The target is a beta-lactamase-inhibitor-like, PepSY-like protein from Salegentibacter, and the sequence used here may be a single domain of it. The binding site lies mostly on beta strands, with some residues from loops, and it mixes hydrophobic side chains with many lysines and arginines.

Target sequence: MKTLVVILMLVSFSFGSYAQRITELEETRVAFSPISFTETNNPDEYRYKVNDGFAVEFTKNPMAFMESYFDISKFIEEVKDKDYNSYLVTFSTDKGFLEARYSKEGELERTRQIFKNIALPLAVRNELWRQTKGWRMVKNNYIAKGKGRILDKELYRIKVVGDNKSKIIKIDPKNINEERVAGM

Starting design, a 94-residue minibinder: SREVDEDVVDDLFSNSNDFLIQSIEFHLSAEMKKFANAYFDFVKFDLENPDDEEKRQELLFDLAEAMREFAEENGLELSEDAQDAIDEVLAARQ

Predicted complex (target, then binder):
């Protein structure tokens, strides 16, 4: 009855002594490690919880976080015997997630992101002010999709309130500067 | 079918967003993937095609159904607000 230990030791079958040292190191560092593996039902899908001490860094730039803390070369080496064409890797917090599909060669193919109540970039805050004249933001949602390392779709969906009314503002950050240029 | 009130659309969107985020850590199933895909399809269409109300409503119905099916098939409890939004959207589907 050691299912949780077995899960942490997925690659440990052939390396018992090595796996024991890794487990001891990870237990010692659990509070400070950037990500922790979460069991999945699917052999080509992997999920990691972003530990609380790194949640702000992750939410600020999830793509940069993944590049810094997820070793794709090591991951591909560990899963190569599974013989899938691609792997889905997800990093999550209570505020949102980054889902990334990697090829079996370790190339980033596609990403999807959802976050709630994140800090708005300055350009988005200025556009919100322009559209609402200072109505109070009560919540926001950020949705993004990427191809390779490039985000090709982004949306801020923002609920604002004023004078006992509410309104949804949708901002595509790619179009903010184009709108000002076209207005000339 | 009947046109769904924009307040109900916003309620479904907000509750589906929260439920998807909450659920992604613990429930990686076929129903969860269908729910996630329905969410992203609705968001994309709503942004890109604001004038096609018939298709927008169809995607909204698909989202509500996918959310309900994900919760039911995985034994997950929906909040009262989420259940109310789903029920109101699906009641408009005839």

The binder meets this site with its first two helices and the loop between them. Its nonpolar side chains rest on target F97, I114 and I143, while acidic ones pair with target K116, K153, R157 and K170. All structures here are computed, and so is every judgment that a mutation strengthens, weakens or preserves binding; nothing is measured. Each candidate carries one new mutation and is compared with its parent, the best design so far.

We begin with L28→D, in the binder's loop. The predicted verdict is neutral. Leucine lies against target E45 and R47, whereas the aspartate finds no lasting partner and the binder adopts a different pose. Because the whole arrangement changes, the tie says little about what the leucine itself contributes. The starting design remains the parent.

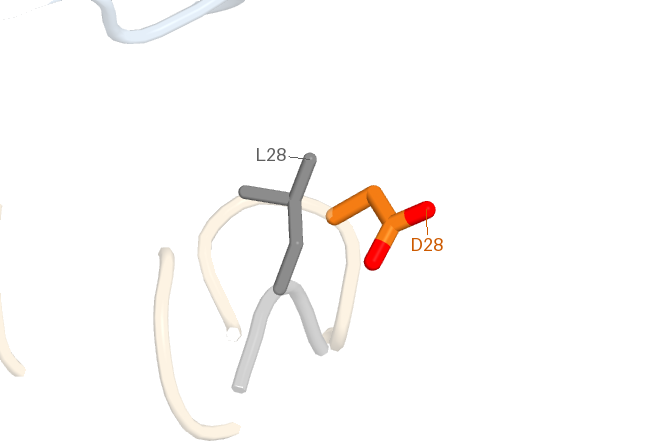
L28→D with the old binder overlaid on the new pose, the old side chain gray and the new one orange; target residues, blue in close-ups, are too distant to appear here. The close-ups each come from a single predicted structure, whose polar contacts are dashed; a bond that most other predictions lack is treated as absent in the text.

The computed outcome of K33→F, in helix 2, is a large loss of binding. The lysine forms a salt bridge with target E45, an acidic residue in a largely basic site. Phenylalanine offers a carboxylate neither a positive charge nor a hydrogen-bonding group, which may be why the candidate cannot be placed reliably on the target. We keep the lysine.

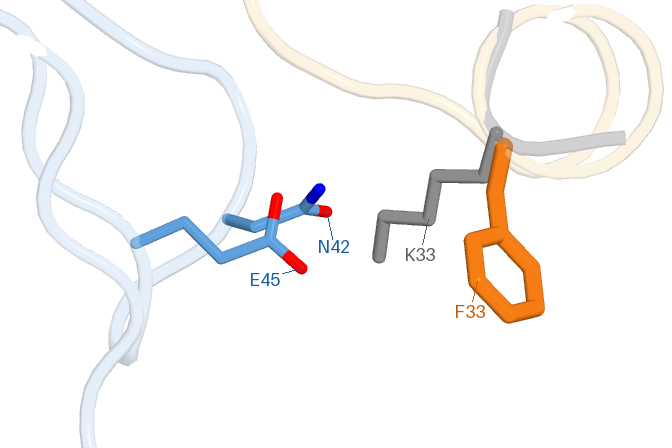
K33→F overlaid on the parent's pose, beside target N42 and E45.

Against the parent, the loop mutation F26→E is predicted to make a far poorer binder. The phenylalanine only grazes target R47, yet with glutamate no dependable pose emerges. The contacts do not explain so large an effect. One possibility is that the ring helps shape the binder's own loop. The mutation is dropped.

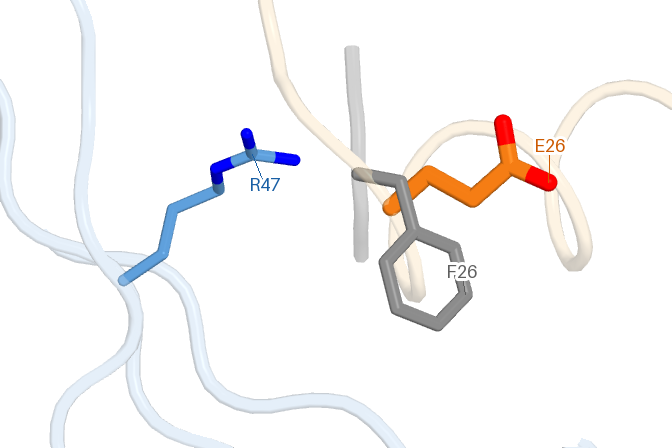
F26→E in the parent's pose, with target R47.

The binder with I21→E should hold the target much less tightly than the parent does. From helix 1, the isoleucine nestles against target K95, G96, I114 and K116, and its replacement leaves the binding mode uncertain. Nearby lysines might seem to invite an acid, but a lysine is hydrocarbon for most of its length. This spot probably calls for nonpolar packing, and a carboxylate would pay heavily to shed its water there. I21 stays.

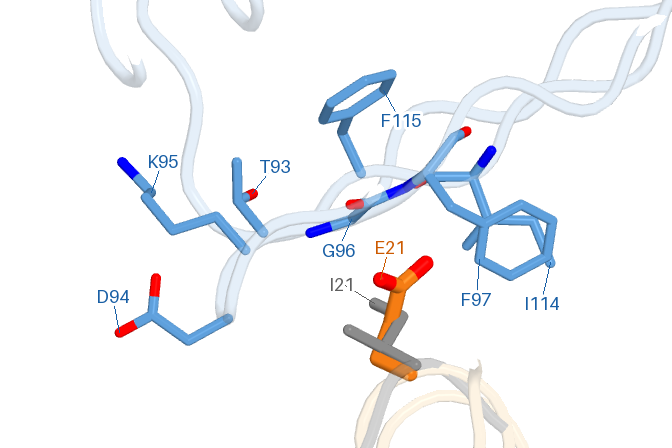
I21→E overlaid on the parent's pose, among target residues including K95, G96, F97 and I114.

Bearing E48→R in helix 2, the binder is expected to bind far more weakly. The glutamate makes a salt bridge with target K153, and the arginine candidate has no well-defined position on the target. The likely cause is charge reversal, which turns an attraction into a repulsion. The parent is unchanged.

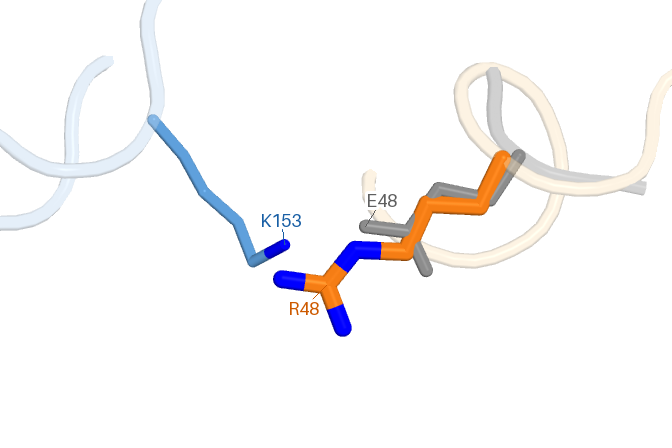
E48→R in the parent's pose, next to target K153.

Now consider M32→Y, also in helix 2. The predicted verdict is a large gain. Methionine has no consistent contact with the target, and tyrosine only brushes target F97, too little to explain the result directly. More happens elsewhere. Binder D18 switches its salt bridge from target K116 to K139, binder I24 comes to rest on target S92, and binder H27 settles against target R47, which loses its hydrogen bond to the backbone of binder E25. The bulkier ring may therefore act by adjusting how the loop and helices are seated. This candidate becomes the parent.

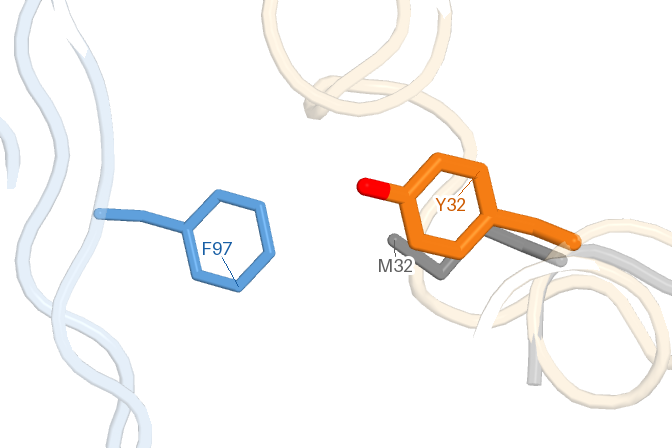
M32→Y, shown with target F97.

The modelled outcome of F13→V, in helix 1, is a steep fall in binding. In the parent the ring lies on target I143 and R157, and with valine no trustworthy pose is found. Valine is hydrophobic too, but it is short and branches close to the backbone, so it probably cannot span the same surface. It is also less comfortable in a helix. We retain F13.

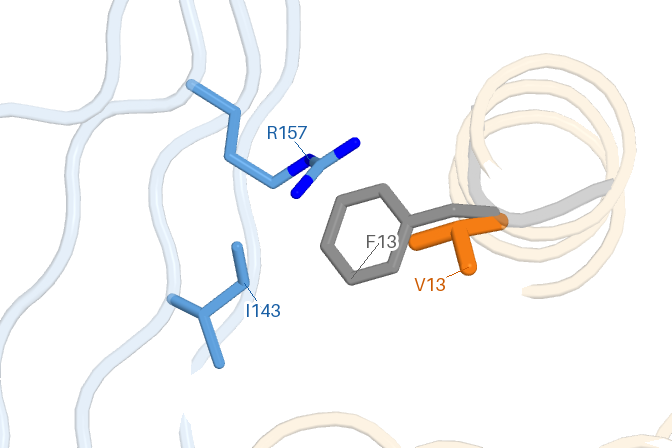
F13→V overlaid on the parent's pose, with target I143 and R157.

Relative to the parent, F40→E in helix 2 is predicted to leave a much weaker binder. The phenylalanine covers target R112, I114, I143 and K145. Glutamate forms salt bridges with R112 and K145 and still touches I143, but no longer reaches I114. Helix 1 responds as well: binder D10 gains salt bridges to target K139 and K159, binder D18 returns from target K139 to K116, and packing is lost between D10 and target I168 and between binder F13 and target I143.

So the candidate gains ion pairs and is still set aside. A reasonable inference is that salt bridges, which compete with water, do not repay the loss of an aromatic ring over the target's isoleucines.

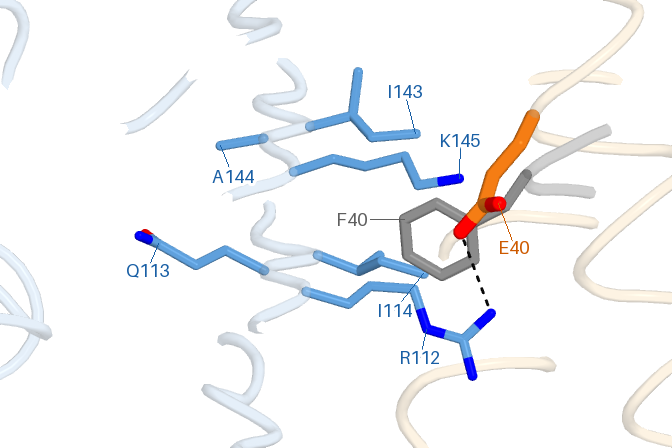
F40→E, with target residues including R112, I114, I143 and K145.

With D10→N in helix 1, the binder is expected to bind far less avidly than the parent. Aspartate pairs with target R157 and leans on I168. Asparagine keeps no regular contact with the target, and binder E48 also stops packing against target K153. Since the acid and the amide are nearly the same size and shape, the comparison points to the negative charge as the useful feature. D10 is kept.

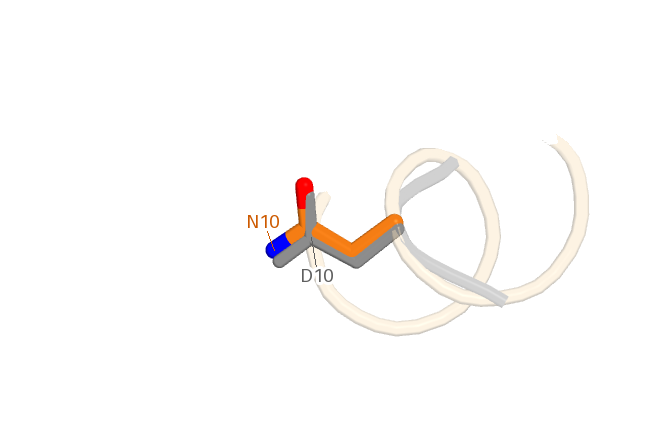
D10→N with the old binder overlaid on the new pose and no target residue near enough to draw.

Carrying K33→Y in helix 2, the binder is predicted to bind less strongly. The salt bridge to target E45 gives way to a hydrogen bond, and the ring lies against target E45 and L88. Binder I24 trades target S92 for T90 and gains a backbone hydrogen bond to target R47, while binder D18 and L28 lose their respective contacts with target K139 and T40.

Both aromatic replacements at position 33 remove the positive charge, which suggests that E45 is best met by a cation. The hydroxyl may explain why tyrosine costs less than phenylalanine, although the two have different parents. Lysine again stays.

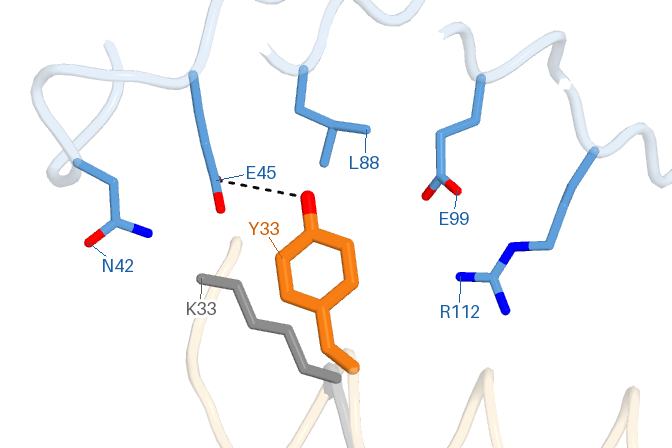
K33→Y, with target N42, E45, L88, E99 and R112.

Take E25→D, in the loop. The computed verdict is no real change. Glutamate makes only glancing contact with target R47, while the shorter aspartate forms a salt bridge with it. The charge is the same either way, and a closer pairing may add little if it stays exposed to water. The mutation is not carried forward.

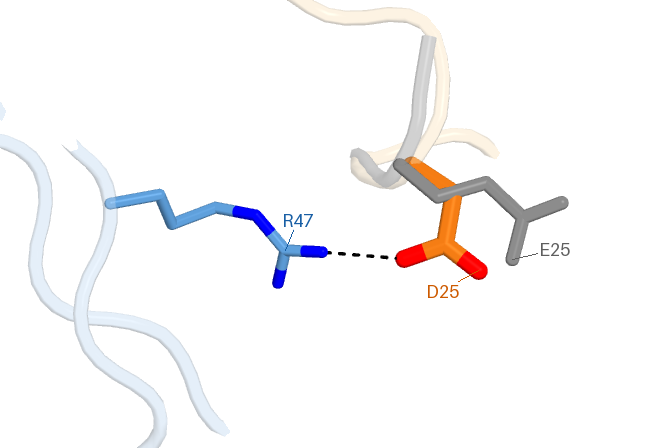
E25→D, beside target R47.

The predicted result of D18→I, in helix 1, is a large loss of binding. In this parent the aspartate makes a salt bridge with target K139 and a hydrogen bond with target N141. Isoleucine can do neither and finds no stable contact of its own. The pose shifts, and binder L28 and E48 lose their packing on target T40 and K153 respectively. Those losses, far along the chain, suggest that D18 helps align the binder as a whole. It is retained.

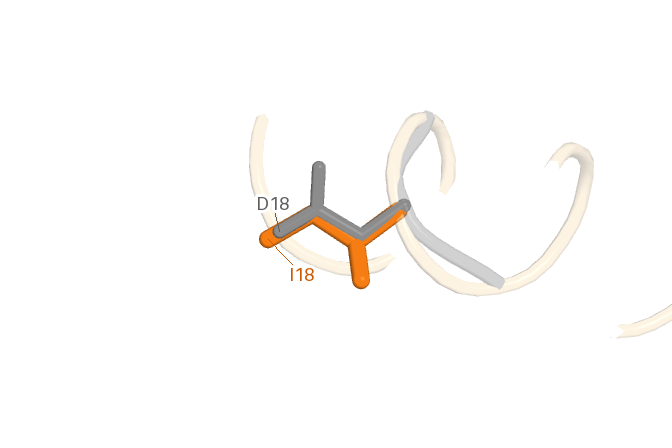
D18→I with the old binder superposed on the new pose; no target residue lies within drawing distance.

Against the current parent, which carries Y32, the loop mutation L28→D is predicted to give a better binder. Leucine here rests on target T40, N42 and E45. Aspartate sits against T40 and N41 and hydrogen bonds to both the side chain and the backbone of N41, while a backbone hydrogen bond links it to N42. A small hydrogen-bond acceptor plausibly suits this polar target loop better than a hydrocarbon does.

Recall that the same mutation is neutral in the starting design. The two backgrounds differ only at position 32, so the benefit depends on Y32, perhaps through how it seats the binder's loop. The candidate with both mutations becomes the parent.

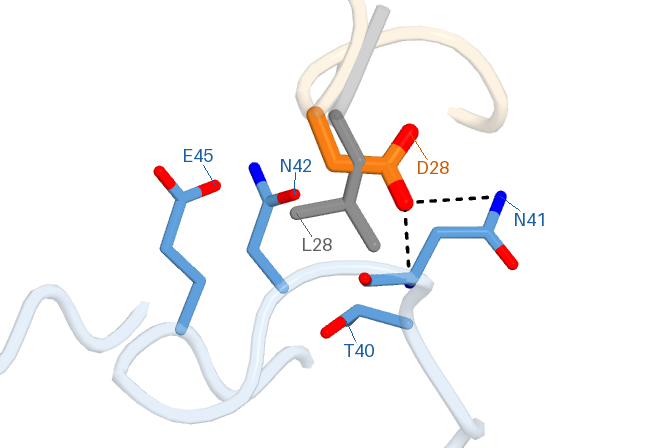
L28→D, with target T40, N41, N42 and E45.

The binder with H27→Q, one position earlier in the loop, should bind much less avidly than its parent. Histidine fits against target T40 and R47. Glutamine holds no persistent contact, and the binder takes up another pose. Both side chains are polar, so it is probably the flat, rigid ring that the flexible amide fails to replace. We keep H27.

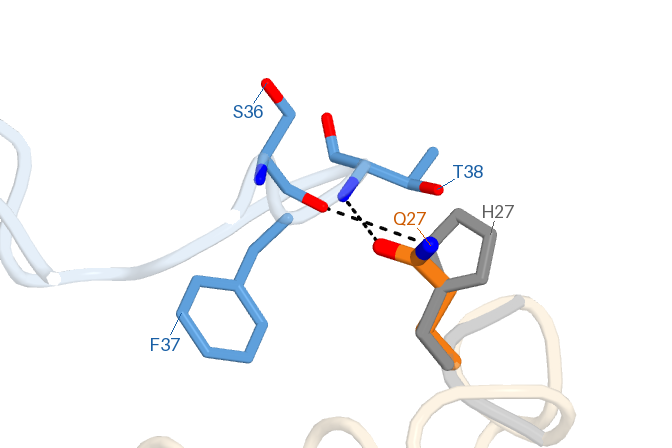
H27→Q with the old binder overlaid on the new pose, near target S36, F37 and T38.

Bearing D18→G in helix 1, the binder is computed to bind far less strongly. In this parent the aspartate only lightly touches target K116 and N141, yet the glycine candidate yields no convincing complex. Such faint contacts do not account for the loss. Both glycine and isoleucine remove a negative charge near the target's lysines, which may be the shared cause, and glycine may also loosen the helix. The parent stands.

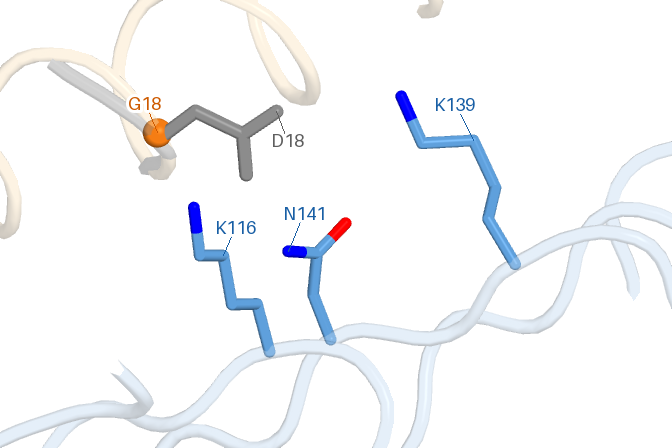
D18→G in the parent's pose, with target K116, K139 and N141.

The best design of the series thus carries M32→Y and L28→D. It is predicted to bind far better than the starting design, and its interface is modelled with confidence.

Final sequence: SREVDEDVVDDLFSNSNDFLIQSIEFHDSAEYKKFANAYFDFVKFDLENPDDEEKRQELLFDLAEAMREFAEENGLELSEDAQDAIDEVLAARQ

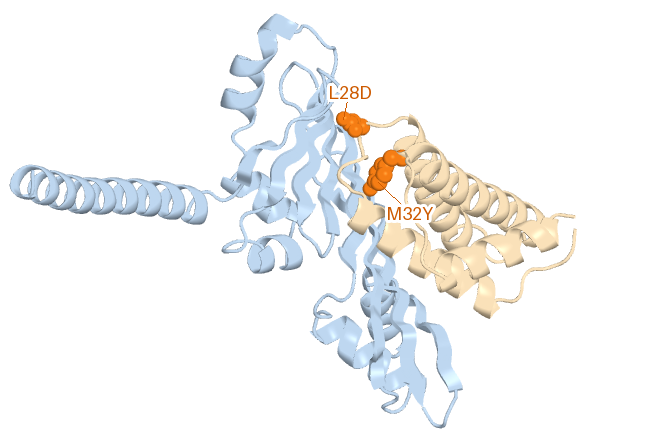
The whole final complex, with the target pale blue, the binder pale orange, and binder Y32 and D28 as orange spheres.

What does this target want from a binder? The predictions favor substantial nonpolar side chains over its strands: an aromatic F13 on target I143 and R157, an aliphatic I21 by target G96 and I114, and an aromatic F40 across target I114 and I143. Binder L20, I24, Y39 and V43 extend this packing, although no candidate tests them.

Around that core, they favor complementary charges, with binder D10 facing target R157, binder E48 facing target K153, binder K33 facing target E45, and an acid at binder position 18 near target K116 and K139. In the binder's loop they favor keeping the rings of F26 and H27 and, once helix 2 carries Y32, placing an aspartate at position 28 to hydrogen bond with target N41 and N42. Position 25 accepts either acid.

The predictions argue against shrinking the hydrophobic core or putting acids into it, even where lysines and arginines lie close by, and against neutralizing or reversing the paired charges. They also caution against dismissing a residue for its light contact with the target, since binder positions 18, 26 and 32 all have large effects on predicted binding.